# Side-chain changes in a minibinder against a bacterial methyltransferase

The target is a bacterial SAM-dependent methyltransferase, or possibly one domain of it. The binding site combines helices and loops, with aromatic and aliphatic side chains among several glutamates. All structures and binding outcomes described here are computational predictions, not assay results.

Target sequence: MNKSNCLICNKELVYFNESKKMKCYYCDKEFYSTTSCENGHYVCDICHSNDANKIIKTYLINSKEKNPFIMARSLEYHPSIKMHGPEHHFLVPAVLTTAYLNTIGEEYKKGEYLDEIEKRAKNVLGGFCGFYGACGSGIGNGIFMSVILNATPLCNEEWSLSNLITSKTLKIISDYGGPRCCKRVSNIAMETAIDFIDEYFQVKLEKEENFKCEFKEYNKECIKNRCKYFK

Starting binder sequence: GGKKERKRRIRQMLVRKMLKDMIMRLEKGLRKGLDMRESGRVFERVLRAIIKRNVKDFDEEIYRLIRKLERLIRRALQ

This is the structural model for those sequences.
């Protein structure tokens, strides 16, 4: 195997005679490179080798994007974000928090909030969906709400809203049935959170109206037409 | 009904949290003698967005917080 295809678009790499200044897709820093994909994508060595949590934070800190589906998809192209895995428990609340803060103009909170989300998401272990009946994307929506409201076990409304978004998300996830799909439940969680934020805060996050899953061919357990995102 | 009243109180709660946080950040930075001009510009934009989105929900406490925040922003921008 002499060459790798682009992480972002899967096109072949193009090589230049001389170095060009390229901007990394994830960290937005500039590097000199003799290669990119034919669509001009470049990923620096550090971002290419980052683990899931590092790449999620690196990308989101630098993003001005307001659509959580776009940010989630960009991160899901990275090899550290598997088809299924507990890293999605951080991914979901992280992209929602970033979209929320970018929308309301509070980007200066992103570092603090993403660090806290990471700490909480690490406690939501792999297998929670099946072994405990609490899918990590549902808990992830609760983490999102709790962090932006600074909820504690002693709070009243903040506590109530955090539990309510988790409940609504888990209900919808349950309606689709199993087996689990981390991409399906992430999309359900993002869509549910967008509706929730509009209903309770009168804040409109961007969403993708006709979102189609780009990862269905990697999922051995895909439920196909039972999933609204399959087509 | 009751649900519309609760949602209005939730929006008021959110606005108060946002205003108090910006006030705290400006007071802390100004007390330490930090250059708060960029924060002042950012918080002014955030405040204008809050007003545009939520003015129908404002109560007396929220107007008081806004006046305090506006004074701090003016200090930060000088």
């Amino acid at each position: 195997m002499n060459k790798s295809n682009c992480l972002i678009c899967n096109k072949e790499l193009v090589y230049f005679n001389e170095s060009k200044k390229m901007k990394c897709y994830y960290c937005d820093k500039e590097f000199y490179s003799t290669t990119s994909c034919e669509n001009g994508h470049y990923v620096c060595d550090i971002c290419h080798s980052n683990d899931a949590n590092k790449i999620i934070k690196t990308y989101l800190i630098n993003s001005k994007e307001k659509n959580p589906f776009i940010m989630a998809r960009s991160l899901e192209y990275h090899p550290s974000i598997k088809m299924h895995g507990p890293e999605h428990h951080f991914l979901v609340p992280a992209v929602l928090t970033t979209a929320y803060l970018n929308t309301i103009g509070e980007e200066y909170k992103k570092g603090e909030y993403l660090d806290e989300i990471e700490k909480r998401a690490k406690n939501v272990l792999g297998g929670f969906c099946g072994f405990y009946g609490a899918c990590g994307s549902g808990i992830g929506n609760g983490i999102f709400m709790s962090v932006i409201l600074n909820a504690t076990p002693l709070c009243n409304e903040e506590w109530s809203l955090s539990n309510l978004i988790t409940s609504k998300t888990l209900k919808i996830i349950s309606d689709y049935g199993g087996p689990r799909c981390c991409k399906r439940v992430s999309n359900i969680a993002m869509e549910t959170a967008i509706d929730f934020i509009d209903e309770y805060f009168q804040v409109k996050l961007e969403k993708e109206e006709n979102f189609k899953c780009e990862f269905k061919e990697y999922n051995k357990e895909c439920i196909k037409n039972r999933c609204k995102y399959f087509k | 009904g009751g649900k519309k009243e609760r949602k209005r109180r939730i929006r008021q709660m959110l606005v108060r949290k946002m205003l108090k946080d910006m006030i705290m950040r400006l007071e802390k930075g100004l007390r330490k003698g930090l250059d708060m001009r960029e924060s002042g510009r950012v918080f002014e934009r955030v405040l204008r967005a809050i007003i545009k989105r939520n003015v129908k929900d404002f109560d007396e406490e929220i107007y008081r917080l806004i006046r305090k925040l506006e004074r701090l922003i003016r200090r930060a921008l000088q």

The 78-residue binder meets the target through helices 1 and 2. Residues numbered 100 or above belong to the target, and all others named here belong to the binder. Each design is built on, and compared with, the best design so far.

## R11H

The R11H variant's predicted affinity sinks far below that of the starting design. R11, in helix 1, lies against target F201 and Q202 and hydrogen-bonds to Q202. Histidine only touches Q202, probably for lack of reach, and binder R53 also leaves V203. The change is dropped.

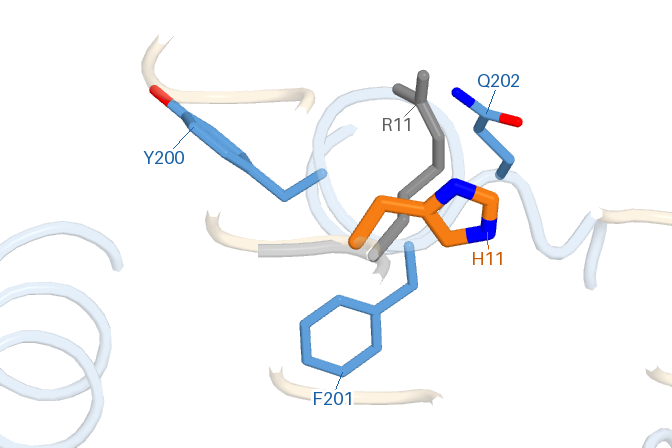
R11H near target Y200, F201 and Q202, with the old side chain gray, the new one orange and target residues blue. Each close-up shows one of several predicted models, with close polar atoms joined by dashes; the text follows the consensus of the predictions, so the two can differ.

## R25K

With R25K installed, the binder is predicted to be much inferior. R25, in helix 1, rests on target Y108 and forms a salt bridge with E112. Lysine loses the bridge and only grazes Y108, while V46 and R53 lose their contacts. Positive charge alone seems insufficient here, and arginine stays.

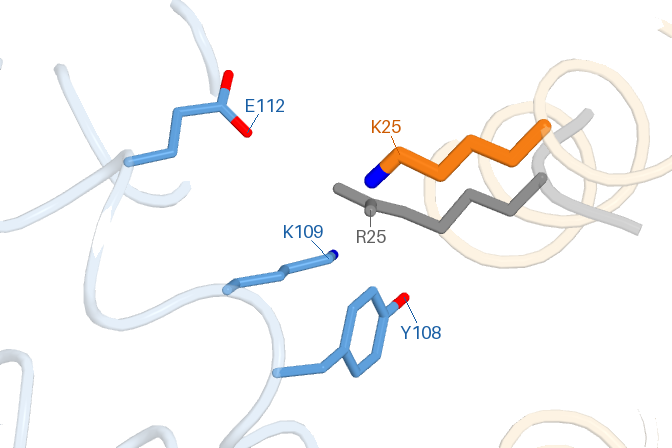
R25K near target Y108, K109 and E112.

## K7E, R25I and R53Y

Computed binding for K7E, R25I and R53Y together is far weaker. The complex cannot be modelled reliably, so the new contacts are unknown. The changes remove the partners of target E199 (K7) and E112 (R25) and replace R53 beside V203. Lost charge complementarity is a plausible cause, and none is kept.

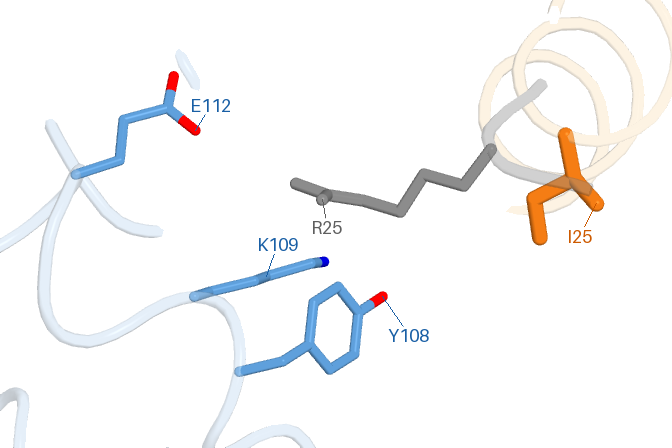
R25I near target Y108, K109 and E112.

## K17A, M18R and D57E

With K17A, M18R and D57E, predicted association with the target improves. In helix 1, M18 merely touches target E106, whereas R18 forms a salt bridge with it and hydrogen-bonds to the I104 backbone. A17 gives up lysine's bonds to L149 and E158, and E57, in helix 2, makes no stable contact. R18 may outweigh the losses, although its effect is not isolated. This becomes the best design so far.

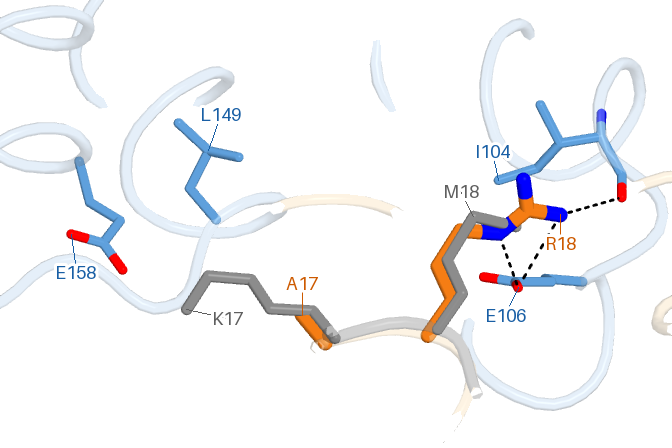
M18R and K17A near target I104, E106, L149 and E158.

## L14Y and V42T

L14Y and V42T make no clear difference to predicted complex formation. L14, in helix 1, touches only target F201; tyrosine also reaches Y100 and V203 and hydrogen-bonds to Y100. T42, in helix 2, meets Y108 as valine does. R11 leaves F201 and R18 loses its backbone hydrogen bond, perhaps offsetting the gains. The pair is not adopted.

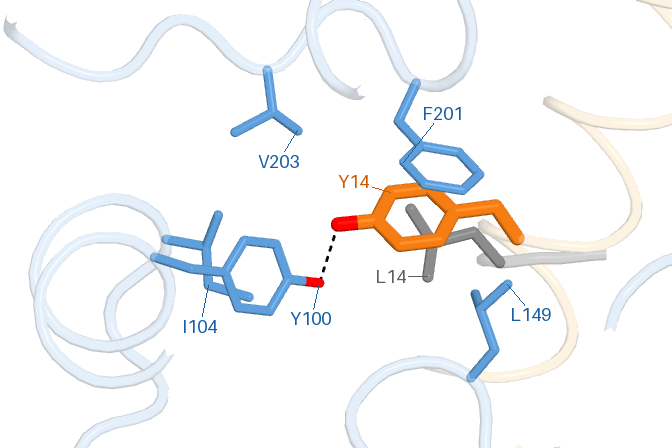
L14Y near target Y100, I104, L149, F201 and V203.

## L14Y and A17K

With L14Y and A17K, the modelled complex is more tightly bound. Y14 again bonds to target Y100 and lies against F201 and V203. The restored K17 recovers its salt bridge with E158 and its hydrogen bond to the L149 backbone. Both side chains pair a nonpolar body with a polar tip, which may suit this mixed surface. Both are carried forward.

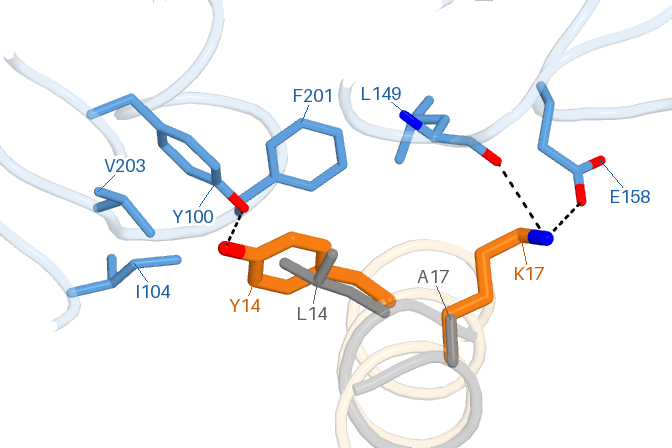
L14Y and A17K near target Y100, L149, E158 and F201.

## I10R

The I10R variant's predicted affinity falls below that of the best design so far. I10, in helix 1, nestles among target E157, L161, Y200 and F201. Arginine gains a salt bridge with E157 and a hydrogen bond to S160 but leaves both aromatic rings. The polar gains apparently do not repay the lost hydrophobic contact, so isoleucine stays.

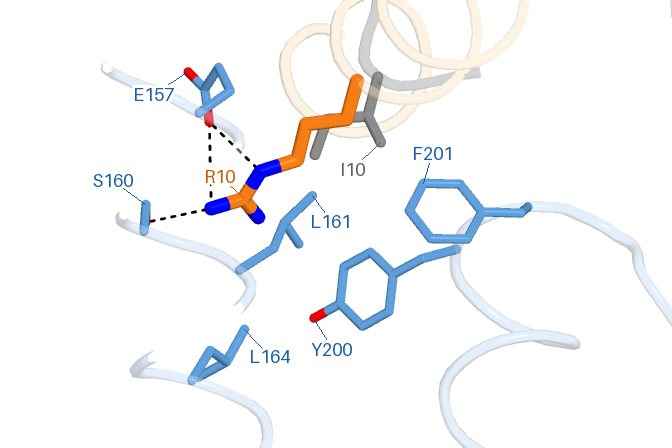
I10R near target E157, S160, L161, Y200 and F201.

## D21W and V46Y

With D21W and V46Y installed, a much poorer binder is expected. W21, in helix 1, touches target K109 but cannot replace aspartate's salt bridge. In helix 2, Y46 keeps valine's contact with E106 and adds hydrogen bonds to the G105 and E107 backbone, while R18 loses its packing against I104. Either the lost charge pair or the added bulk could be responsible. Neither change is kept.

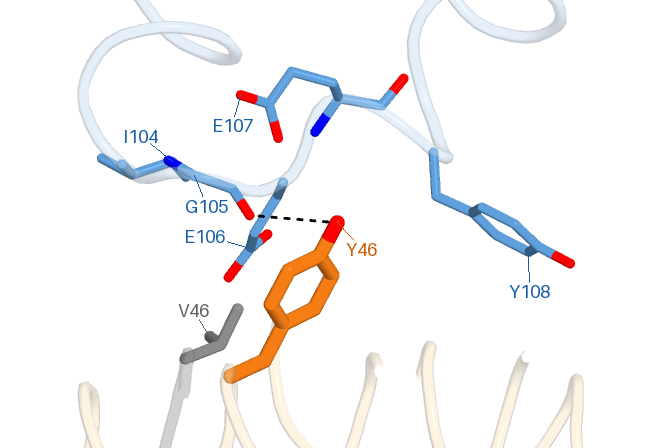
V46Y near target G105, E106, E107 and Y108.

## Y14F and V46I

Y14F with V46I gives far weaker computed binding. F14 retains tyrosine's packing but lacks the hydroxyl that bonds to target Y100, and I46 loses contact with E106. Binder V42 and F43 leave Y108, R25 loses E112, and D21 approaches the like-charged E106. The disturbance extends well beyond the missing hydroxyl, and both changes are discarded.

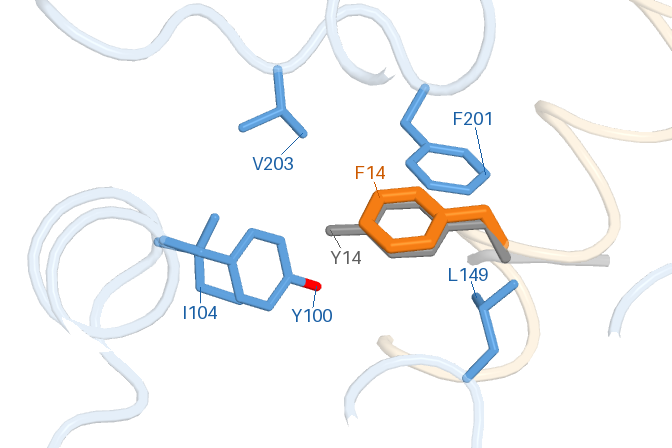
Y14F near target Y100, F201 and V203.

## R11D, Y14I and M22K

With R11D, Y14I and M22K, predicted association deteriorates sharply. No dependable binding arrangement emerges, so contacts cannot explain the result. In general terms, isoleucine lacks the hydroxyl that Y14 offers target Y100, and aspartate adds negative charge near an acidic surface. The original M22 only brushes Y108. All are dropped.

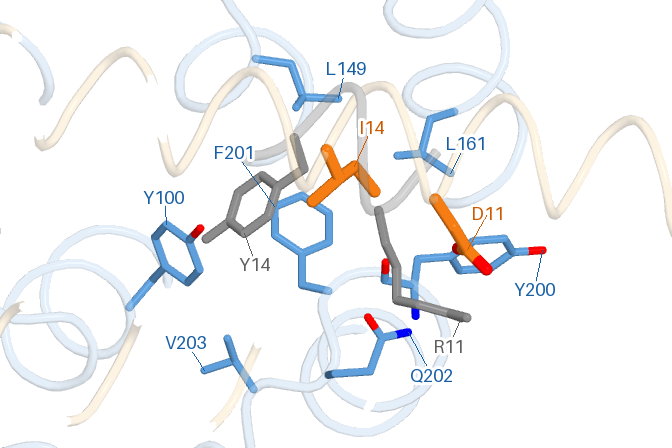
Y14I and R11D near target Y100, F201, Q202 and V203.

## Y14H, K17R and V46I

Y14H, K17R and V46I bring a large predicted loss in complex formation. H14 still bonds to target Y100 but no longer reaches V203, and R17 preserves the bonds to L149 and E158. I46 again loses E106, and the binder shifts, separating V42 and F43 from Y108 and R25 from E112. The same losses in both V46I designs cast suspicion on that change. None is retained.

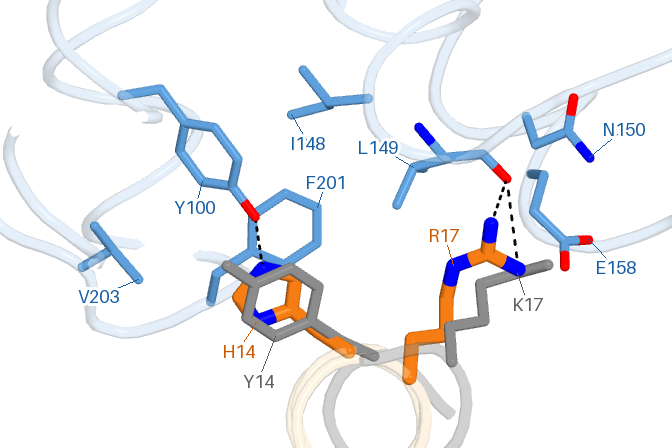
Y14H and K17R near target Y100, L149, E158 and F201.

## I10H

With I10H, the modelled complex is much more loosely bound. Histidine keeps isoleucine's contacts with target E157, L161 and Y200 but misses F201. Binder R6 also loses its bonds to E157 and S160, and K7 leaves Y200. A flat, polar ring seems to fit this largely hydrophobic spot poorly, and I10 remains.

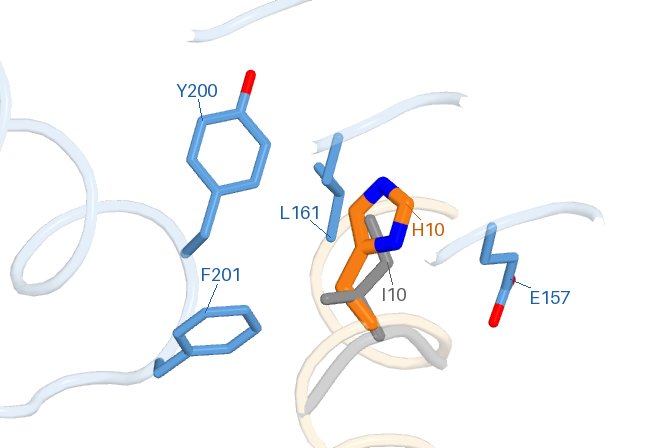
I10H near target E157, L161, Y200 and F201.

## I10L and R11L

The predicted affinity of the I10L and R11L variant stays about level with the best design so far. L10 keeps isoleucine's contacts except target F201, which L11 picks up while still touching Q202. The leucines may together preserve the hydrophobic cover of this patch. The pair is not adopted.

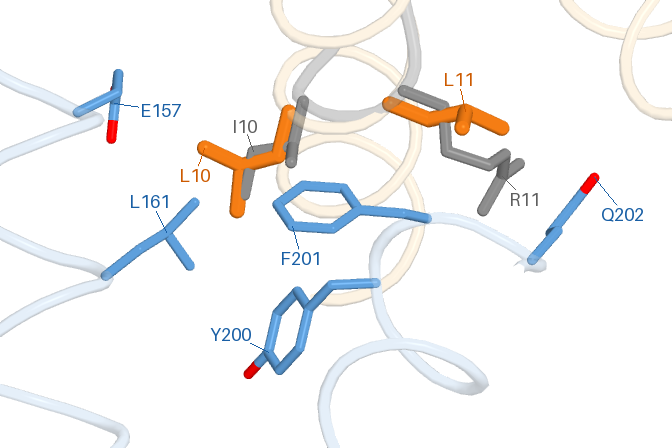
I10L and R11L near target L161, Y200, F201 and Q202.

## K7M, R11K and Y14Q

With K7M, R11K and Y14Q installed, the binder is predicted to be far inferior. M7 still touches target E199 and Y200 but loses the salt bridge, which binder K3 takes over. K11 only skims Q202. Q14 bonds to Y100 but lacks tyrosine's packing against Y100, F201 and V203, suggesting that the hydrogen bond alone may not suffice. All are set aside.

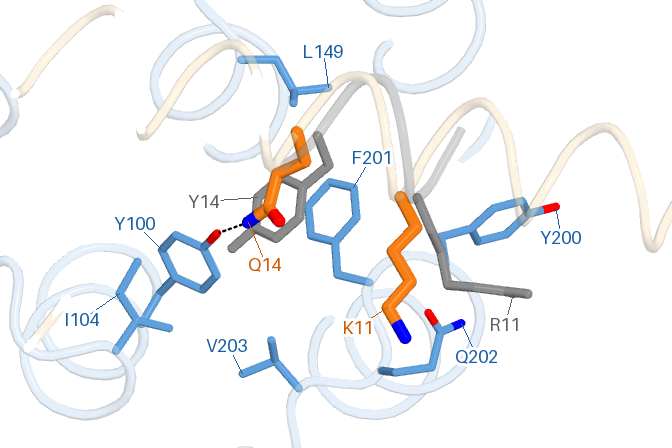
Y14Q and R11K near target Y100, F201, Q202 and V203.

## N54Y

Computed binding for N54Y is tighter. N54, in helix 2, has no lasting contact with the target, whereas tyrosine hydrogen-bonds to the F201 backbone, and binder R11 regains contact with F201. The longer side chain apparently brings an unused position within reach of the target. The change is carried forward.

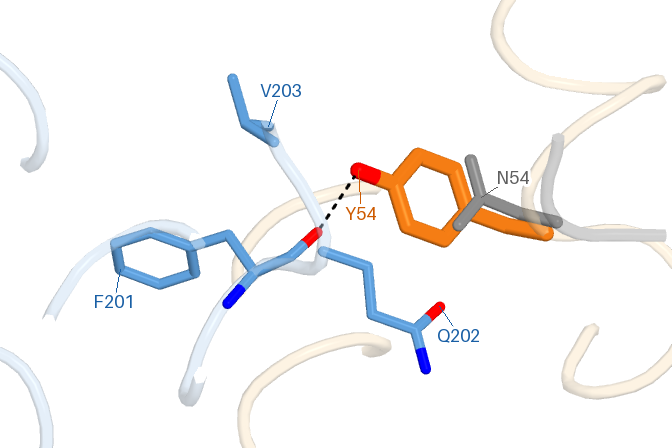
N54Y near target F201, Q202 and V203.

## K17S and V46Y

With K17S and V46Y, predicted association worsens greatly. Serine is too short to keep lysine's bonds to target L149 and E158. Y46 bonds to the G105 backbone and reaches Y108, but binder V42 loses Y108 and I10 loses E157. Since an earlier design improves in the predictions despite losing K17, bulk at position 46 may contribute. Neither change is kept.

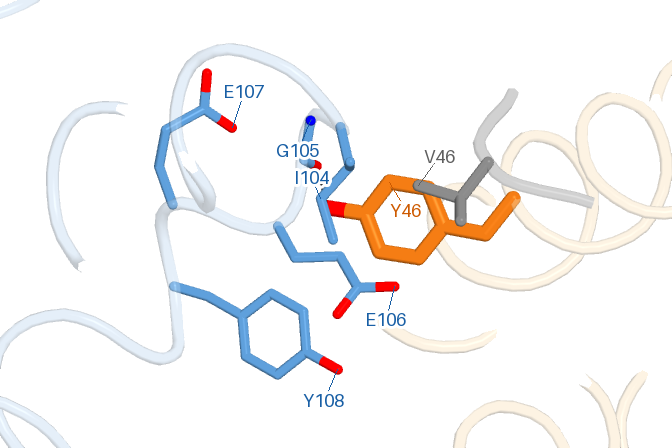
V46Y near target G105, E106, E107 and Y108.

## I10P

I10P causes a large drop in predicted complex formation. Proline makes only glancing contact with target E157, L161, Y200 and F201, and binder R6 loses its bonds to E157 and S160. Proline offers less hydrophobic surface than isoleucine and may also distort helix 1. It is discarded.

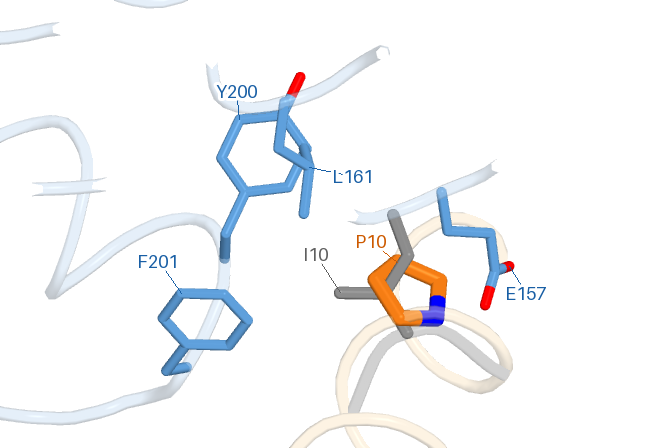
I10P near target E157, L161, Y200 and F201.

## Final design and interface preferences

The best design overall carries L14Y, M18R, N54Y and D57E. Its interface is modelled with confidence, and its predicted binding is far stronger than that of the starting design.

Final binder sequence: GGKKERKRRIRQMYVRKRLKDMIMRLEKGLRKGLDMRESGRVFERVLRAIIKRYVKEFDEEIYRLIRKLERLIRRALQ

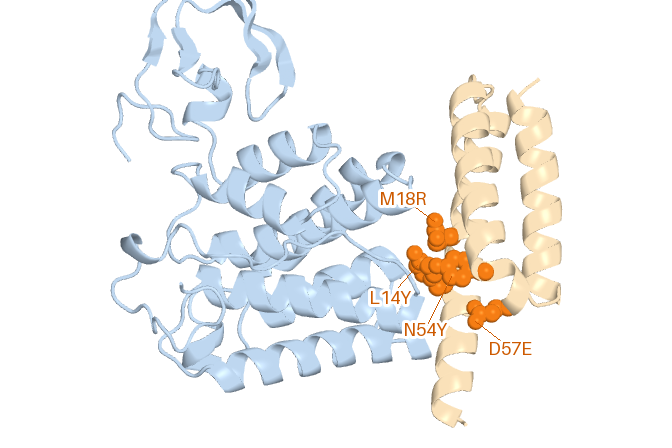
The final complex, with the target pale blue, the binder pale orange and side chains that differ from the start as orange spheres.

The predictions favor a hydrophobic center on helix 1. Position 10 suits a branched aliphatic side chain against target L161, Y200 and F201. Position 11 suits arginine, or leucine alongside L10, against F201 and Q202. Position 14 appears to suit tyrosine, which combines ring packing with a hydrogen bond to Y100, although it is never changed alone.

Around this center, the predictions favor complementary charges. Binder R6, K7, K17, R18 and R25 pair with target E157, E199, E158, E106 and E112, respectively, and binder D21 pairs with K109. On helix 2, V42 and F43 cover Y108, a small valine at 46 sits against E106, and R53 and Y54 bond to the backbone of Q202 and F201.

The predictions disfavor arginine, histidine or proline at position 10, histidine at 11 and lysine at 25. Larger side chains at 46 also fare poorly, though always in combination with other changes. New hydrogen bonds appear most useful when they leave the existing packing and salt bridges intact.